Side-chain changes in a minibinder against an HTH cro/C1-type protein

The starting design is a 77-residue minibinder of three helices, which lies mainly with its first helix against the target, an HTH cro/C1-type domain-containing protein from Burkholderiales. All structures and outcomes here are computed predictions, plausible but untested by experiment.

Target sequence: MQLYEIGWAVAKRRTELDLTQAQLARLAGLSRFTVNQLETGKLKDLGINKLIALLSVLGIELTVKRRSEQKGLRKTAVSANVSYKGHLTEHLLANALATGQIPQGCESQLSVILDEVPVPVVVKAVEEAAKHAGTQPRKIWKNLATWSKDLHLYRKVWA

Starting binder sequence: NEEDEEEAEDLREDIDIFMPMFKRAKSLSKKRDNLKRVLRLLRRIARVAPPGQVAEYKKIAAEVARELRRVERLAAQ

In silico complex, binder last:
Amino acid sequence: MQLYEIGWAVAKRRTELDLTQAQLARLAGLSRFTVNQLETGKLKDLGINKLIALLSVLGIELTVKRRSEQKGLRKTAVSANVSYKGHLTEHLLANALATGQIPQGCESQLSVILDEVPVPVVVKAVEEAAKHAGTQPRKIWKNLATWSKDLHLYRKVWA
Amino acid sequence: NEEDEEEAEDLREDIDIFMPMFKRAKSLSKKRDNLKRVLRLLRRIARVAPPGQVAEYKKIAAEVARELRRVERLAAQ
């Protein structure tokens, strides 16, 4: 769920209610500029309490739902291979995560995973790898922390 | 219709992967490769998205195509 997708829902509900952006902004305690930026996909961030207030005016409820199964290992491996000739398979990735051993010739793909692949996708891959190996995710987080130190990464989130 | 919704959700997830990767990529080659992937995904999702979302996906695709041309020009220098 991205903020621009919420903006589309806001525009749809506002229009269904025959409200202008100015009227909605007043009802929600926001500026008209903020409502416009949200609906047009230009708003970069909005505080959660402001978002809840806006959605409540429109009769939209936010719920917390765990995402359905995603192919974290597959999507991580595919993403890491985009500029390389597909050497890192999801099986090789799962084994590397579980054992801490980098497959020969895949150091660049692992650097991409740790520097560039979206964190939520990598987190799902870790969960999947732990289940496949019958090991605790804690061991895999430790492997990522070690790789983060060894691979000269720009993104410093795995330690 | 249900099949289209599932495909659209899967394509959206892939777009959410490659768009941030383009922004984080350090080389023009990686930026180009990620942008090409994103553009292909955006064009596909525009064909299966609900009618209310098609125009927005096409607008985003136009922005991505413009950025891809910019990156390709820089790479040619």

Along the binder's first helix, Asp10, Glu13 and Asp14 form salt bridges with target Lys75, and Arg12 pairs with target Glu5. Binder Ile17, Phe18 and Met21 cover a patch that includes target Ser79, Val82, Val117, Pro118 and Val121. The second helix reaches target Ser83 and Glu116, and the third rests against target Trp8. Every mutation below is in the binder and is made on the best design so far.

My guess from the model is that aspartate 16 to tryptophan, together with serine 29 to asparagine, leaves binding about unchanged. On the first helix, Trp16 removes a negative charge near target Glu5 and reaches target Pro118, Pro120 and Val121. Position 29 only grazes target Ser83 either way. The added contact brings no clear gain, and the starting design stays.

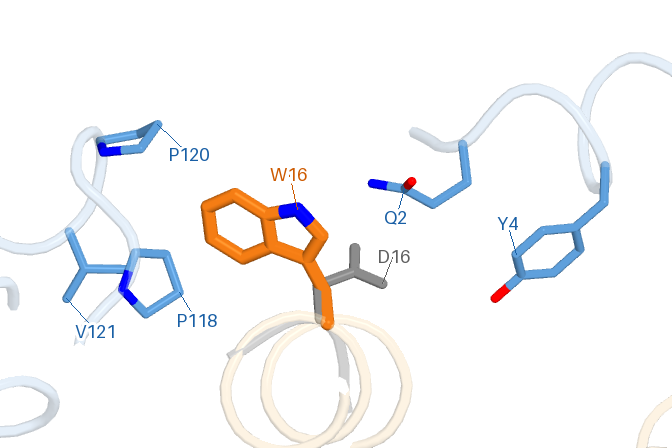
Aspartate 16 to tryptophan, with the old side chain in gray, the new one in orange, and target Gln2, Tyr4, Pro118, Pro120 and Val121 in blue. In every panel, a dashed line is a polar contact in that particular model; the text counts only contacts that most of the models share.

With arginine 37 to valine, the predicted affinity rises sharply. On the second helix, Arg37 hardly meets target Val78 and Val82, whereas Val37 settles against Val82. A compact hydrocarbon probably suits this nonpolar surface better than a long, charged side chain that is costly to strip of water. Elsewhere, binder Glu13 gains a salt bridge to target Arg67, and binder Met21 leaves target Pro118. Val37 is carried forward.

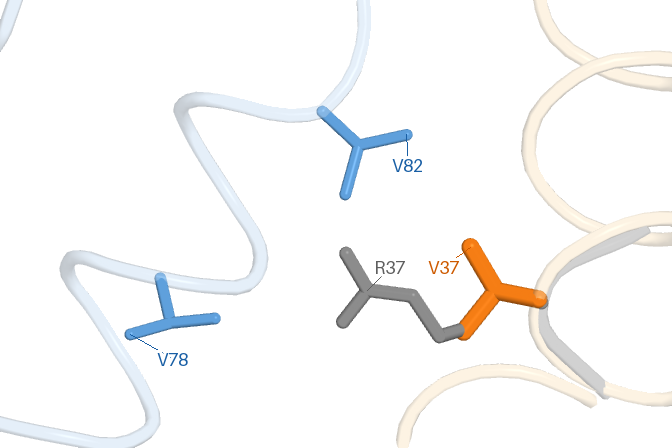
Arginine 37 to valine, beside target Val78 and Val82.

In silico, arginine 12 to lysine plus lysine 26 to threonine should lower affinity greatly. Binder Arg12 lies against target Glu5 and pairs with its charge, while Lys26, in the loop after the first helix, rests on target Tyr154. The variant has no reliable bound position. Lysine keeps the charge but lacks arginine's broad hydrogen-bonding group, and threonine has little reach, so either could be responsible.

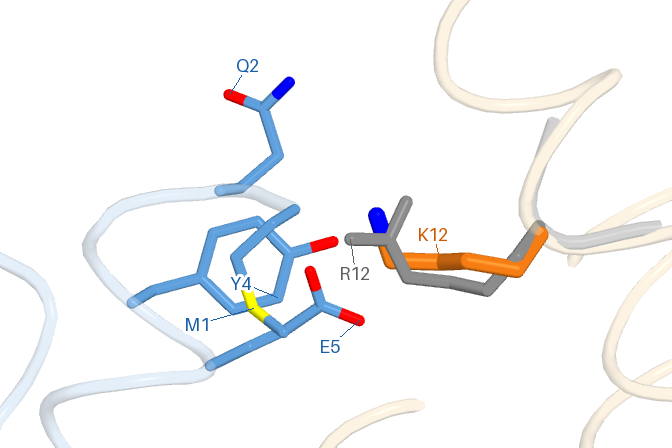
Arginine 12 to lysine, overlaid on the earlier design's pose, near target Gln2, Tyr4 and Glu5.

Binding after arginine 12 to lysine and glutamate 13 to methionine is predicted to be far worse than that of the best design so far. The model cannot place this variant with confidence. Uncharged methionine cannot replace the salt bridges from binder Glu13 to target Arg67 and Lys75, a plausible cost, though Lys12 may contribute too.

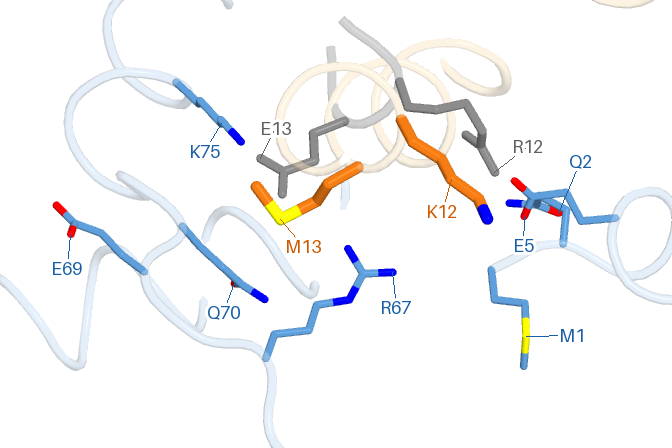
Arginine 12 to lysine and glutamate 13 to methionine, with target Glu5, Arg67 and Lys75.

Aspartate 10 to tryptophan with tyrosine 57 to methionine: a much worse binder, by prediction. Beforehand, binder Asp10 pairs with target Lys71 and Lys75, and Tyr57 on the third helix leans on target Trp8. No dependable arrangement emerges afterward. Losing either the acid beside the lysines or the aromatic ring beside the tryptophan could explain the drop.

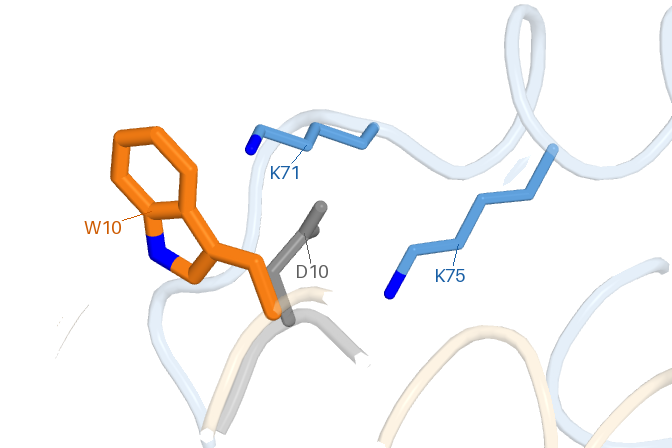
Aspartate 10 to tryptophan, near target Lys71 and Lys75.

For the variant with alanine 25 to histidine and lysine 26 to methionine, affinity is estimated to be far lower than that of the best design so far. In the unchanged loop, Ala25 just brushes target Glu116 and Lys26 meets target Tyr154. The loop may not tolerate added bulk or lost charge, but the variant's placement is too uncertain to tell.

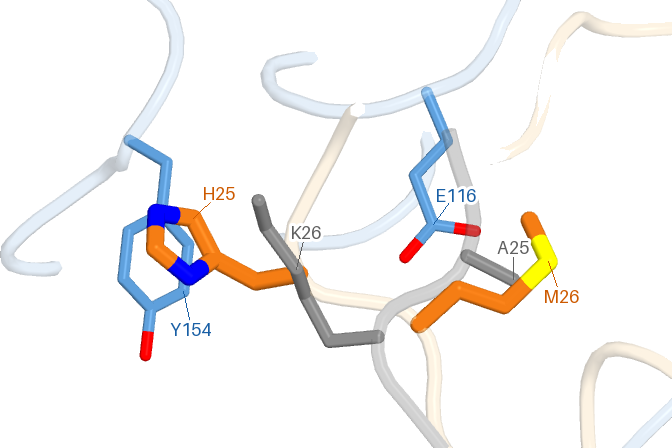
Alanine 25 to histidine and lysine 26 to methionine, overlaid on the earlier design's pose, with target Glu116 and Tyr154.

I expect that arginine 12 to aspartate, combined with methionine 21 to histidine, weakens binding severely. The first puts an acid where the binder faces target Glu5. The second puts a polar ring where flexible methionine fits against target Ser79, Glu116 and Val117. Repulsion and poor fit are both plausible, though there is no trustworthy complex to inspect.

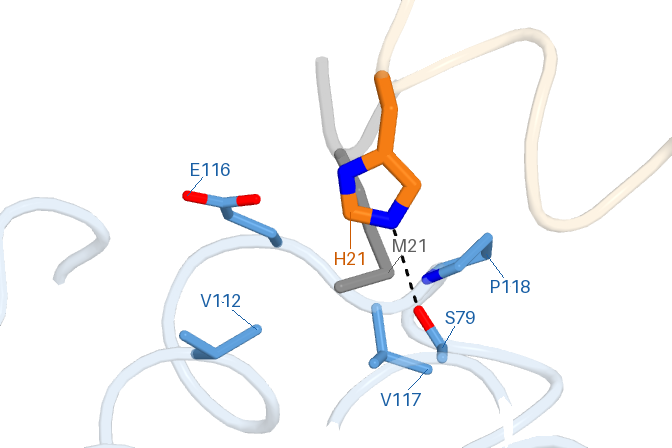
Methionine 21 to histidine, among target Ser79, Glu116, Val117 and Pro118.

With arginine 24 to leucine, the modelled affinity falls. At the end of the first helix, Arg24 donates a hydrogen bond to the backbone of target Asp115 and lies along target Glu116 and Arg155, despite the latter's like charge. Leucine keeps only the Glu116 contact. Binder Glu13 also loses target Arg67, and binder Pro20 loses target Pro118, so the cost may extend beyond the missing hydrogen bond.

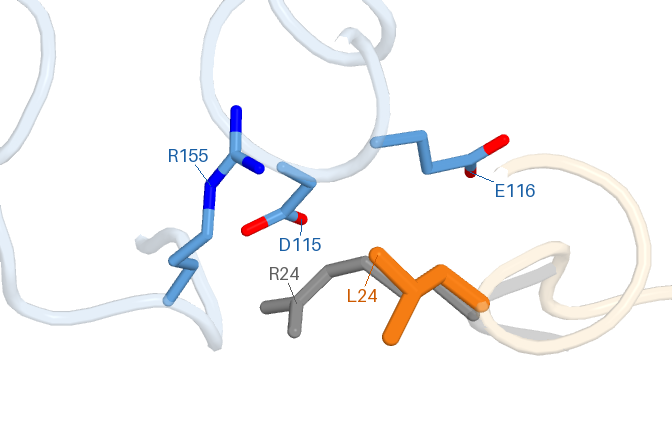
Arginine 24 to leucine, beside target Asp115, Glu116 and Arg155.

In the model, glutamate 13 to glutamine plus lysine 26 to phenylalanine should lower affinity. Neutral Gln13 still touches target Lys75 but forms no salt bridge with it or with Arg67. Phe26 gives up target Tyr154 and only skims target Glu116. Both mutations remove interactions, and their shares cannot be separated.

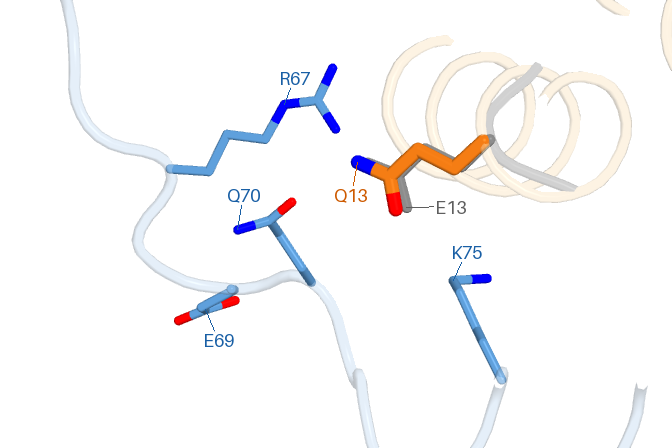
Glutamate 13 to glutamine, near target Arg67, Glu69 and Lys75.

Computed binding after glutamate 13 to serine is far worse than that of the best design so far. Serine hydrogen-bonds to target Lys75, but the salt bridges to that lysine and to target Arg67 disappear, and binder Asp10 now sits near the like charge of target Glu69. This single mutation suggests that position 13 needs charge and reach that a small polar group cannot supply.

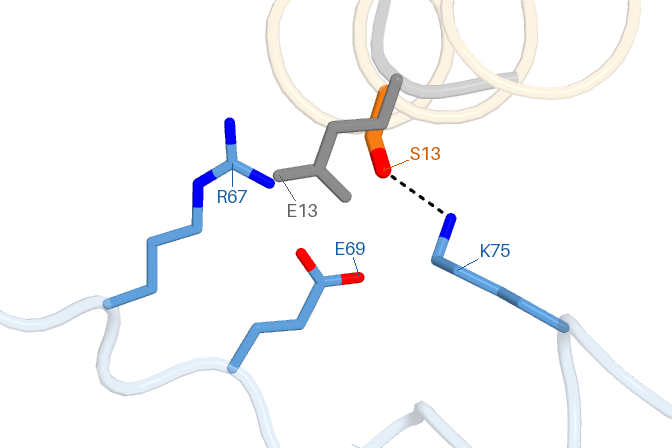
Glutamate 13 to serine, with target Arg67, Glu69 and Lys75.

Isoleucine 17 to methionine with glutamate 56 to phenylalanine: a much worse binder in the prediction. Met17, midway along the first helix, adds target Ser79 to its neighbors, and Phe56 on the third helix reaches target Tyr4 as well as Trp8. However, binder Asp10 loses its bridge to target Lys75, and binder Glu13 comes near target Glu69. Poorer charge pairing may outweigh the extra packing.

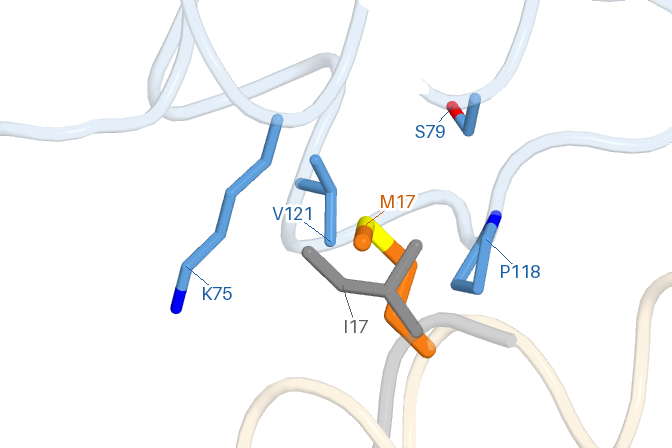
Isoleucine 17 to methionine, among target Lys75, Ser79, Pro118 and Val121.

The affinity of the alanine 25 to threonine variant is estimated to be lower than that of the best design so far. From the loop, threonine presses against target Glu116 and hydrogen-bonds to it, where alanine scarcely reaches. Binder Lys30 gains contact with target Tyr84, while binder Pro20 leaves target Pro118. These contacts do not readily explain the decline.

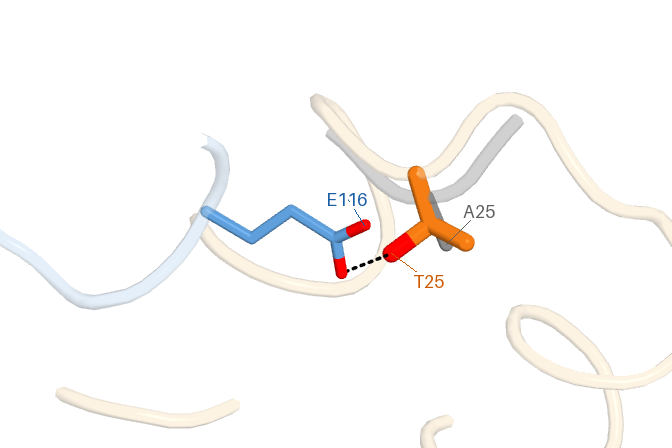
Alanine 25 to threonine, beside target Glu116.

My prediction is that isoleucine 17 to methionine, now with glutamine 53 to glutamate, weakens binding greatly. Met17 trades target Pro118 for Ser79, and position 53 on the third helix lets go of target Trp8. Binder Asp10 also loses its bridges to target Lys71 and Lys75, and binder Arg12 fits less closely against target Glu5. Either mutation could lie behind these scattered losses.

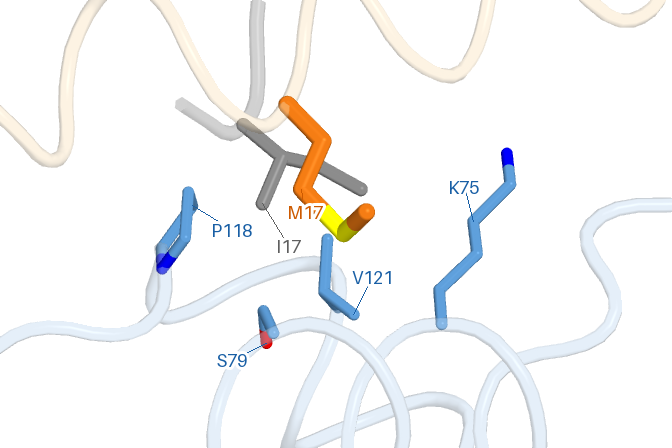
Isoleucine 17 to methionine, with target Lys75, Ser79, Pro118 and Val121.

With methionine 21 to tyrosine and glutamate 56 to valine, the computed affinity falls steeply. The binder finds no convincing seat on the target. A rigid tyrosine may be too large for methionine's place against target Ser79, Glu116 and Val117, although valine could also disturb the third helix where Glu56 meets target Trp8.

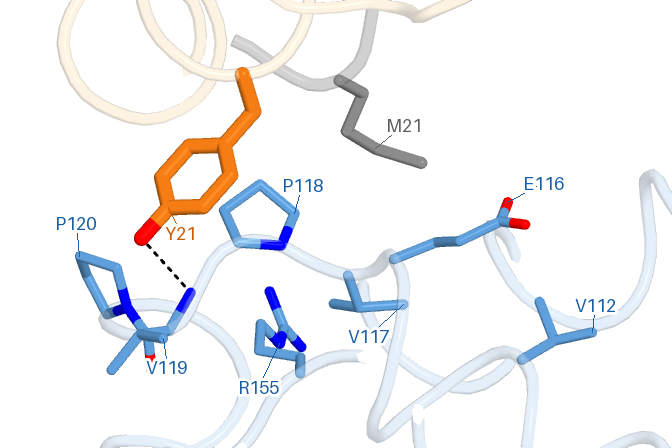
Methionine 21 to tyrosine, near target Val112, Glu116, Val117 and Pro118.

In silico, proline 20 to tyrosine plus arginine 24 to valine should raise affinity. Tyr20 rests on target Pro118, as proline does, but offers a broad ring and restores a backbone hydrogen-bond donor to the first helix. Val24 keeps only target Glu116, and binder Asp10 loses target Lys71. Since leucine at 24 fares poorly with the same contact, Tyr20 seems the likelier benefit, though no design isolates it. Both mutations join Val37 in the best design so far.

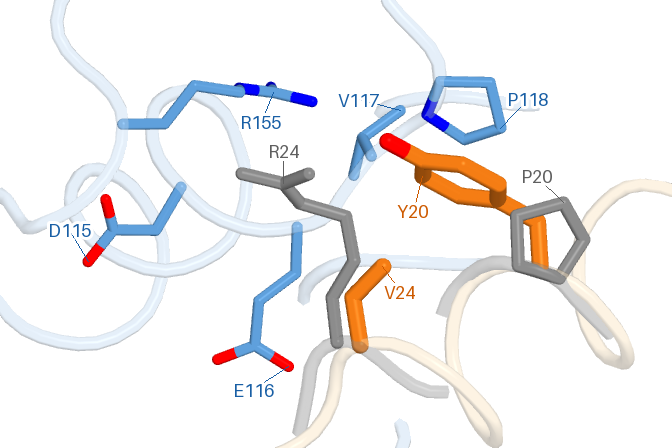
Proline 20 to tyrosine and arginine 24 to valine, with target Asp115, Glu116, Pro118 and Arg155.

Binding after phenylalanine 18 to aspartate is expected to be worse than that of the best design so far. From the first helix, Phe18 covers target Ser79 and Val82, which the short aspartate hardly reaches. A charged group is probably a poor substitute for a ring on this uncharged patch, even though binder Asp10 regains target Lys71. Phe18 stays.

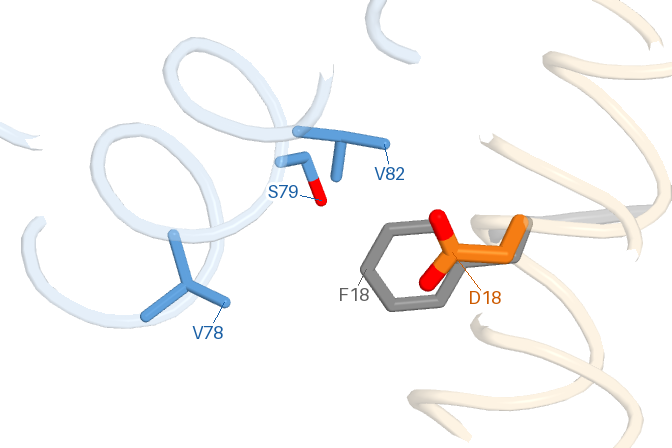
Phenylalanine 18 to aspartate, beside target Val78, Ser79 and Val82.

Valine 24 back to arginine with lysine 30 to arginine: a better binder, as modelled. Arg24 recovers its hydrogen bond to the backbone of target Asp115 and its contact with target Arg155. On the second helix, Arg30 keeps the salt bridge to target Glu116, hydrogen-bonds to target Ser83 in place of Tyr84, and lies against target Ser83 and Val112. Binder Tyr20 now meets Glu116 as well. Either arginine may supply the gain, and both are kept.

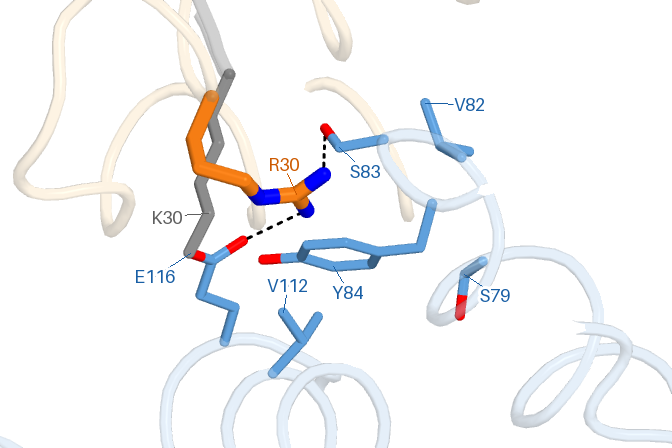
Lysine 30 to arginine, among target Ser83, Tyr84, Val112 and Glu116.

For the variant with isoleucine 17 to methionine and tyrosine 20 to alanine, affinity is estimated to be close to that of the best design so far. Met17 adds target Ser79, while Ala20 loses target Glu116 and nearly all contact with Pro118. Binder Asp10 and Glu13 lose their bridges to target Lys75 and Arg67, respectively, and binder Asn34 gains a hydrogen bond to target Glu116. The contacts do not explain why so little is lost overall. Neither mutation is kept.

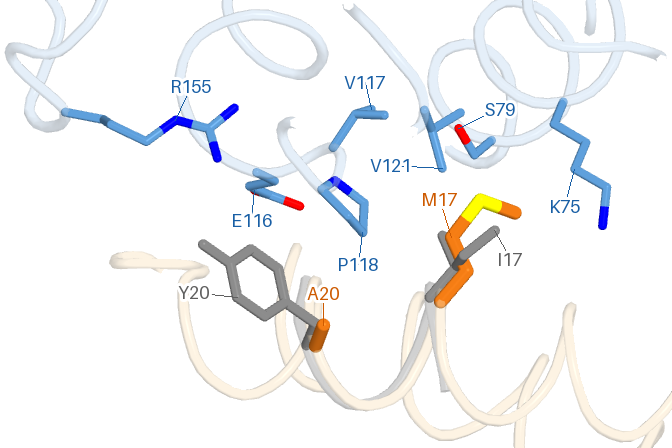
Isoleucine 17 to methionine and tyrosine 20 to alanine, with target Lys75, Ser79, Glu116 and Pro118.

The best design overall differs from the start by proline 20 to tyrosine, lysine 30 to arginine and arginine 37 to valine. It is predicted to bind far better than the starting design, and its interface is modelled with confidence.

Final binder sequence: NEEDEEEAEDLREDIDIFMYMFKRAKSLSRKRDNLKVVLRLLRRIARVAPPGQVAEYKKIAAEVARELRRVERLAAQ

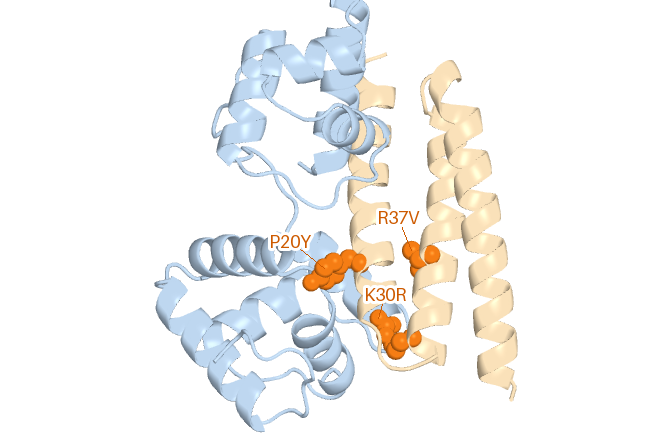
The whole final complex, with the target in pale blue, the binder in pale orange, and binder Tyr20, Arg30 and Val37 as orange spheres.

The predictions favor an interface carried by the binder's first helix and supported by its second. At one end, acids at binder positions 10, 13 and 14 gather around target Lys75, with the clearest evidence for glutamate at 13, which also reaches target Arg67. Binder Arg12 pairs with target Glu5. In the middle, the target favors nonpolar side chains, especially binder Phe18 and Val37 against its Val82, with binder Ile17 and Met21 alongside. Around target Glu116, the favored set is Tyr20, Arg24 and Arg30, although alanine at 20 is tolerated in company with Met17.

The predictions argue against charged side chains at binder positions 18 and 37, a neutral residue at 13, leucine at 24 and threonine at 25. Replacing binder Asp10, Arg12, Met21 or Lys26 also looks risky, though that evidence comes only from paired mutations. Extra contact alone is a poor guide: this target appears to favor nonpolar packing around Val82 with the charge pairs on either side preserved.